Nanobody design against ribonuclease VapC

Target, ribonuclease VapC from Truepera sp.: MPKRYLLDTDLLIAAFRVNRKAVSFMAGLTGDQLVCSTVTYIEVAAGEFRRDPRRDQTLRDMFQGFTLVPLSEEIAKRAGREVVRIGSAVAKLRSGDLAIGATALVERRTLVTRNVKHFALIPGLKIEDWSE

Starting nanobody, numbered sequentially along the chain: QVQLVESGGGLVQPGGSLRLSCAASGFDKDVDHMGWYRQAPGKQRELVARFYFDGTINYADSVKGRFTISGDNAKNTVYLQMNSLKPEDTAVYYCNAMILRLGDDRLAFFYWGQGTQVTVSS

Computed backbone of the complex, before any changes:
Amino acid sequence: MPKRYLLDTDLLIAAFRVNRKAVSFMAGLTGDQLVCSTVTYIEVAAGEFRRDPRRDQTLRDMFQGFTLVPLSEEIAKRAGREVVRIGSAVAKLRSGDLAIGATALVERRTLVTRNVKHFALIPGLKIEDWSE
Amino acid sequence: QVQLVESGGGLVQPGGSLRLSCAASGFDKDVDHMGWYRQAPGKQRELVARFYFDGTINYADSVKGRFTISGDNAKNTVYLQMNSLKPEDTAVYYCNAMILRLGDDRLAFFYWGQGTQVTVSS
């Protein structure tokens, strides 16, 4: 049974930059598993535009085979509920982590990331560490 | 725009053979590896074989000894020779590739084909 994944930003940046473990993880995925949040798209795009503002085509190439899950009203509402559930510890999450985690919860996907301790703050989120 | 085009699928009787091909086009980059996955109706997609252009090859246990993957660097094409086919080999077969951008900024890109049907039935 192939797991339903949501791929976090750290995996994708590492894979696009030819990190050996990230590439190996990606090589084991099927096309149905190439799924990420549009928040991840923001983070990858920001990195590319900091390198060169003319990276539009590079971004199209990077994401050609991916399914991008938009930050819908449903996902945003779920993220809001998780802010309350997490309480003051929410300050420990990186920008965008709540939205990515909420996307995985709403989509019923296992989040693939090496930032396990941060995402573990989000109740009920299934996490797989690609670096192990 | 990069394209992966599978061909060679079809209907064959048990014990028969098919040869699949997957041609990658639309890029000015090096292909690092290409592979074949399959998905039967109601089943999960699984790896069949992977060909690295450095010569390394991986097979799923279920196809070892029956299937052979090979590559042609000049054509950016990978082939899957499927012998001794069984009804359980019936699936849509998908090609994928990891492609490296040439130049001073090393990047990897990941692509999938649209699939070709293989049906093994008596």

All structures and effects described here are model predictions, and none has been tested by experiment.

D30R+H33A+G103S+R106I is annotated as strongly affinity-reducing in prediction, relative to the starting nanobody. Binder Arg106 in CDR3 originally rests against target Val18, and binder His33 grazes target Ala27, while the other two positions make no lasting contact. The mutant cannot be placed reliably on the target, and no single change can be blamed. The starting nanobody remains the template, the best design so far and the parent of the next mutant.

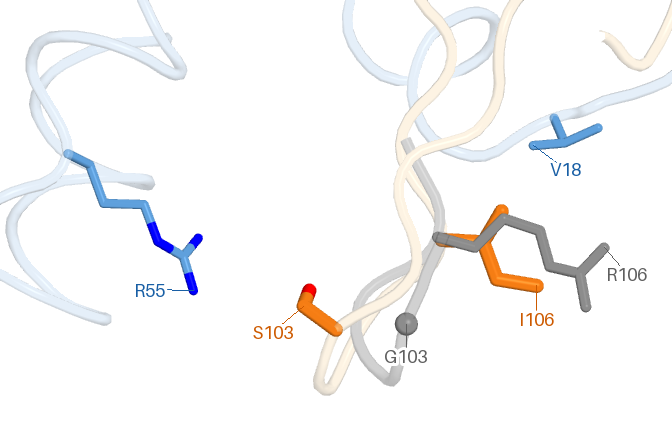
R106I and G103S with target Val18 and Arg55, showing old side chains in gray, new ones in orange and target residues in blue. The close-ups each come from a single predicted structure, whose polar contacts are dashed; the text goes by what most predictions agree on, which may be fewer bonds.

R50Y+L100G+R101S+F109L makes predicted binding much weaker. In the template, Arg50 hydrogen-bonds to the backbone of target Ala27, Leu100 brushes target Val18, Arg101 hydrogen-bonds to target Thr58, and Phe109 lies against target Asp61 and Met62. Trimming three CDR3 side chains at once may remove too much support, but the modelled complex is too uncertain to show this. The template is unchanged.

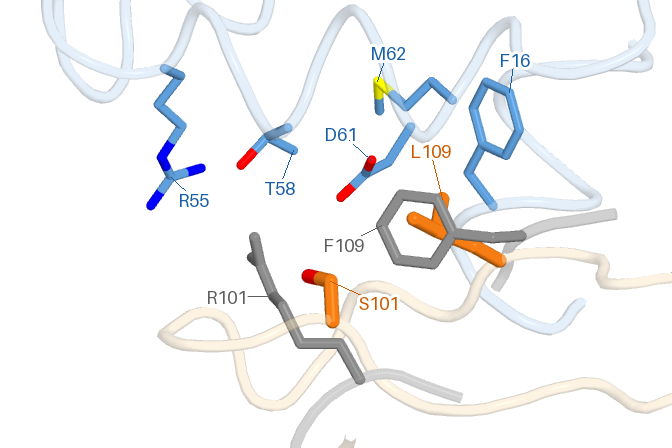
F109L and R101S with target Phe16, Arg55, Thr58, Asp61 and Met62.

M98V is predicted to give a tighter binder than the template. Both side chains sit against target Val23, so the shorter, more rigid valine may simply fit this helical surface better. Elsewhere, binder Asp32 gains a salt bridge with target Arg20, and binder Gly42 a backbone hydrogen bond with target Met1. Binder Tyr37 trades its hydrogen bond to target Ala27 for contact with Gly28, and the binder's N-terminus releases target Gln64. M98V is carried forward.

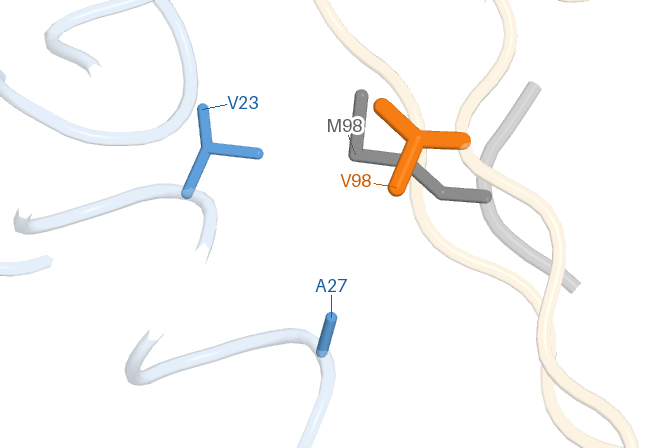
M98V with target Val23 and Ala27.

The binder is changed by N96I+F109L, and what follows for predicted binding is enhancement. Binder position 96 still meets target Ala27, and position 109 still meets target Asp61 and Met62. Isoleucine plausibly suits the alanine's methyl group better than a polar amide does, although this mutant cannot separate the two changes. Binder Leu107 loses contact with target Arg17, and binder Trp112 with target Ala27. Both changes enter the template.

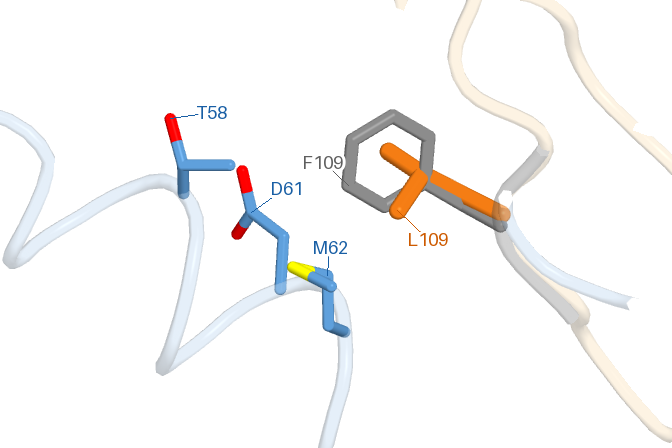
F109L with target Thr58, Asp61 and Met62.

For D105G+R106P, the computed annotation is roughly affinity-neutral. Binder position 105 gives up salt bridges with target Arg17, Arg51 and Arg55, but also escapes the like charge of target Glu48. Binder Pro106 keeps the backbone hydrogen bond to target Arg17 and adds contact with Val18. New salt bridges, from binder Asp104 to target Arg51 and from binder Arg101 to target Asp61, may offset the loss. Neither change is kept.

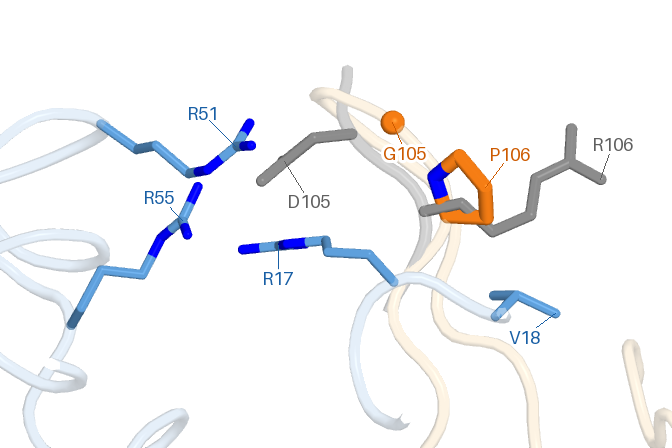
R106P and D105G with target Arg17, Val18, Arg51 and Arg55.

D105G alone makes predicted binding about the same. The glycine only skims target Arg17, and binder Asp32 loses its salt bridge with target Arg20. However, binder Asp104 now pairs with target Arg55 and makes a backbone hydrogen bond to Arg51. A neighboring acid seems able to serve this basic patch, which would explain why binder Asp105 is dispensable. The template stays as it is.

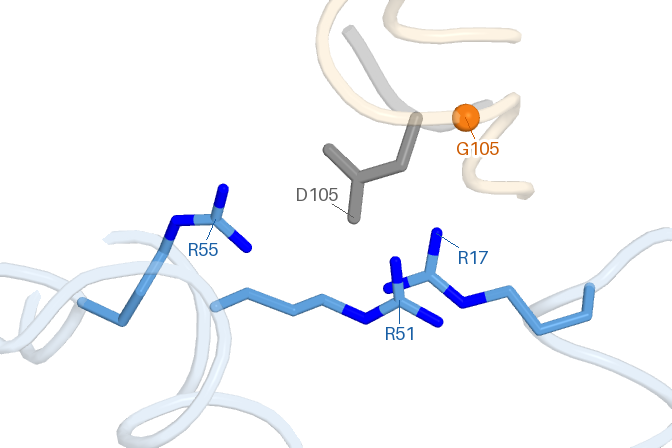
D105G with target Arg17, Arg51 and Arg55.

D30I+R106P is expected to leave the binder neither appreciably tighter nor looser. Binder position 30 has no stable contact with either side chain. The hydrogen bond from binder position 106 to target Arg17 runs through the backbone and survives the proline. Binder Asp105 loses both its attraction to target Arg55 and its repulsion from Glu48, effects that may cancel. The pair is not adopted.

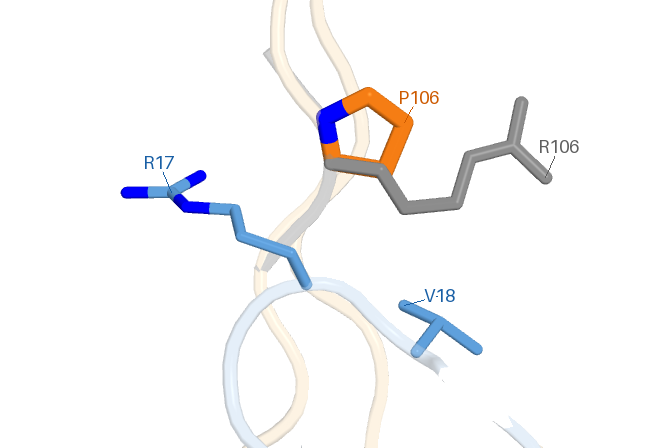
R106P with target Arg17 and Val18.

With A108L, what follows for predicted binding is severe impairment. Binder Ala108 nestles against target Phe16, and their backbones share a hydrogen bond. Leucine keeps that bond but leans on target Val18 instead, and binder Val98 comes away from target Val23. The larger side chain probably disturbs a close fit, which new contacts with target Ser24, Met26 and Leu29 do not make up for. Alanine stays.

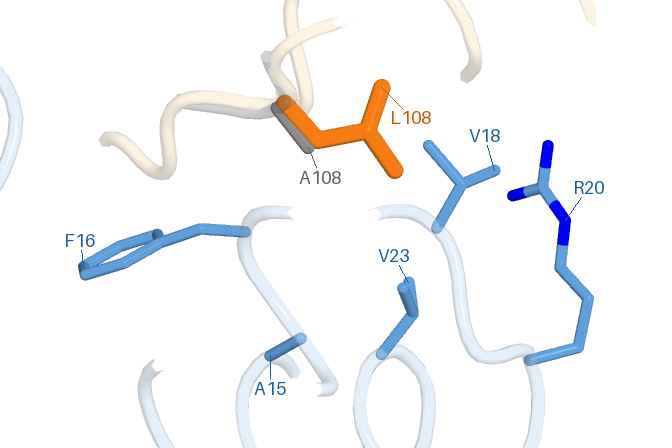
A108L with target Ala15, Phe16, Val18, Arg20 and Val23.

I57T+R106P is annotated as affinity-reducing in prediction. Binder position 57 makes no lasting contact before or after, and Pro106 retains the backbone bond to target Arg17. Binder Ile96 slips off target Ala27, binder Asp105 parts from target Arg55 and Glu48, and binder Arg50 gains a hydrogen bond to target Ser24. Since earlier mutants tolerate the proline, an indirect effect of I57T is plausible but unproven. The template is retained.

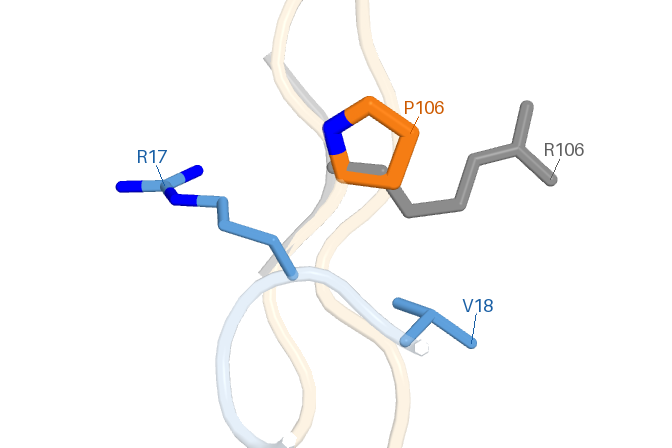
R106P beside target Arg17 and Val18.

D30I+I99L+D105G+R106P makes predicted binding stronger. As the salt bridges of binder Asp105 disappear, Asp104 pairs with target Arg51. Binder Pro106 rests on target Val18 in place of the backbone bond to Arg17, and binder Arg101 exchanges repulsion from target Arg55 for a salt bridge with Asp61. Much of this also happens with the neutral D105G+R106P, and binder positions 30 and 99 have no stable contacts, so the contacts do not fully explain the gain. All four changes join the template.

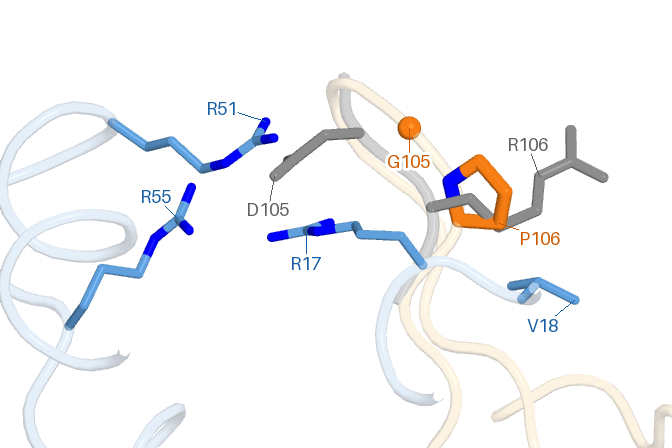
R106P and D105G beside target Arg17, Val18, Arg51 and Arg55.

D28T+D54R+I57T+I96N is predicted to give a far looser binder. Of these binder positions, only 96 consistently touches the target, and it meets target Ala27 as either residue. Returning a polar amide to that nonpolar contact is a plausible cost, but the other changes may act indirectly. New contacts with target Lys3 and Thr58 offer no explanation for the drop. None of the changes is kept.

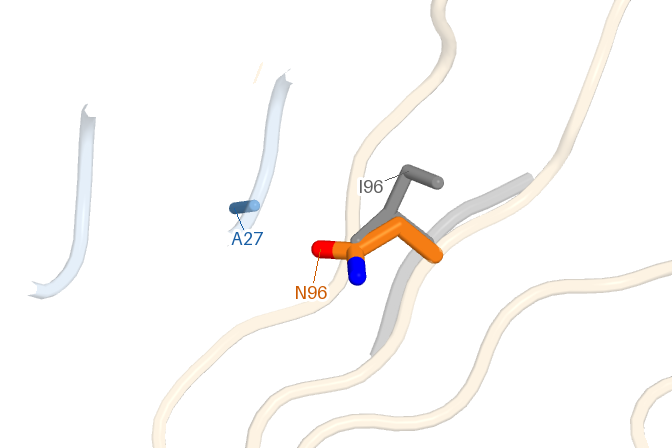
I96N with target Ala27.

The binder is changed by R50Y+L109N, and the computed result is a large impairment of binding. In the template, Arg50 only grazes target Ser24, whereas Leu109 lies against target Asp61 and Met62. The mutant has no dependable bound structure. Asparagine is probably a poor partner for methionine, but R50Y also appears in an earlier, much weaker prediction, so either change could be responsible. Both are dropped.

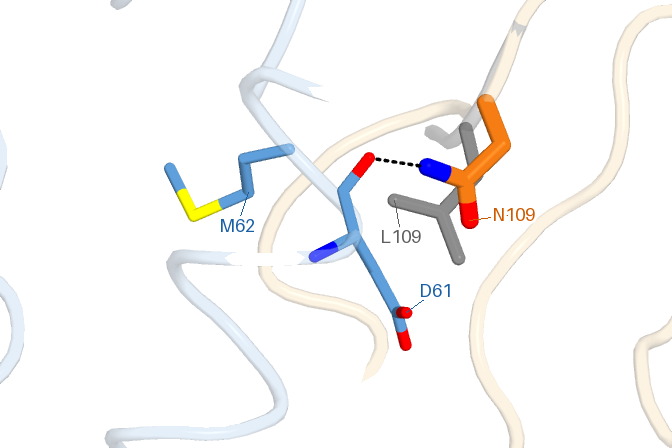
L109N with target Asp61 and Met62.

For G105D+F110V, the predicted annotation is strongly affinity-reducing. Binder Phe110 covers a hydrophobic patch of target Ala15, Phe16, Val23 and Met26, while binder Gly105 hardly reaches target Arg17. The mutant's placement is too uncertain to read contacts from. Because earlier templates accommodate Asp105, the likelier cause is that valine is too small to replace the ring. The template stands.

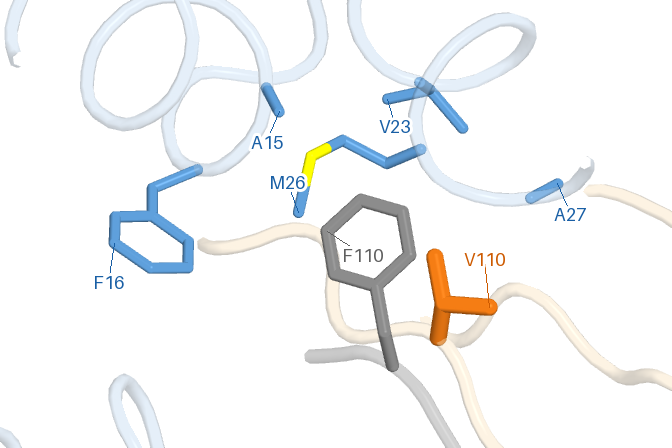
F110V with target Ala15, Phe16, Val23, Met26 and Ala27.

I96K+G105A+F110Y+Y111R makes modelled binding much weaker. Yet every new residue forms hydrogen bonds: Lys96 to the target backbone at Ala27 and Leu29, Ala105 through its backbone to target Arg17, Tyr110 to the backbone of target Ala15, and Arg111 to target Asp61 and Gln64. Meanwhile, binder position 110 loses target Val23, Pro106 loses target Val18, and Asp104 loses target Arg51. Burying a charge and a hydroxyl against nonpolar surface may cost more than the new bonds return, though no change is isolated. The set is discarded.

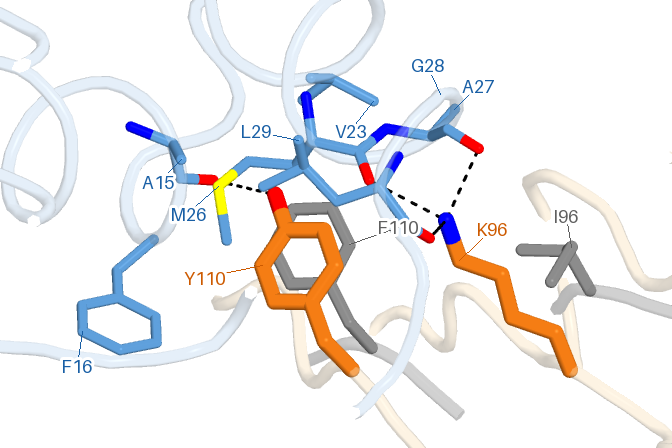
F110Y and I96K with target Ala15, Phe16, Val23, Met26, Ala27, Gly28 and Leu29.

I96G is predicted to make the binder looser than the template. Glycine has no side chain to reach target Ala27, and that contact disappears with no other change in the contacts. This single change supports a direct contribution from the isoleucine, although added backbone flexibility could also matter. Binder Ile96 stays.

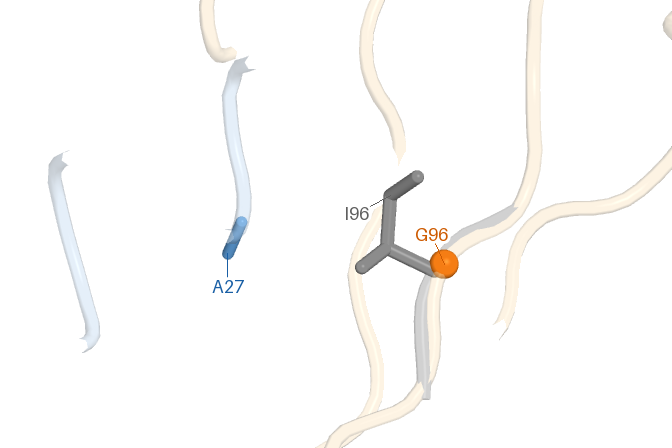
I96G with target Ala27.

The best design overall carries D30I+N96I+M98V+I99L+D105G+R106P+F109L. Its interface is modelled with confidence, and it is predicted to bind far better than the starting nanobody.

Final sequence: QVQLVESGGGLVQPGGSLRLSCAASGFDKIVDHMGWYRQAPGKQRELVARFYFDGTINYADSVKGRFTISGDNAKNTVYLQMNSLKPEDTAVYYCIAVLLRLGDGPLALFYWGQGTQVTVSS

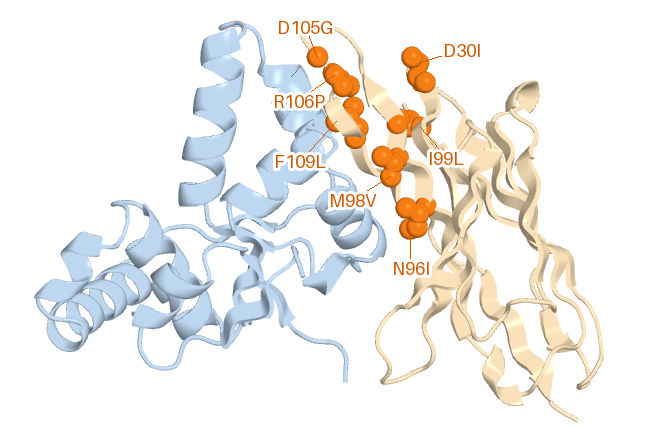
The whole final complex, with the target in pale blue, the binder in pale orange and side chains that differ from the start as orange spheres.

Against this target, the predictions favor a CDR3 with closely fitted nonpolar side chains. Binder Ile96 meets target Ala27, a compact Val98 meets target Val23, and the ring of Phe110 covers target Ala15, Phe16, Val23 and Met26. A small Ala108 sits against target Phe16 and bonds to its backbone, while binder Leu107 and Leu109 share target Met62. Binder framework residues Tyr37, Gly42, Gln44, Arg45 and Trp112 extend the interface over the target's N-terminus and the region from Ala27 to Leu34.

Around this core, the predictions favor complementary charges: binder Asp32 for target Arg20, binder Arg101 for target Asp61, and an acid at binder position 104 or 105 for target Arg51 and Arg55. Binder Gly105 and Pro106 suit the loop, but give a predicted gain only alongside D30I and I99L. Single changes argue against bulk at binder position 108 and against removing the side chain at 96. Less certainly, combined changes argue against polar or charged residues at 96 and 109, a smaller or hydroxylated residue at 110, tyrosine at 50 and threonine at 57. In these models, extra hydrogen bonds appear to be a poor trade for nonpolar fit.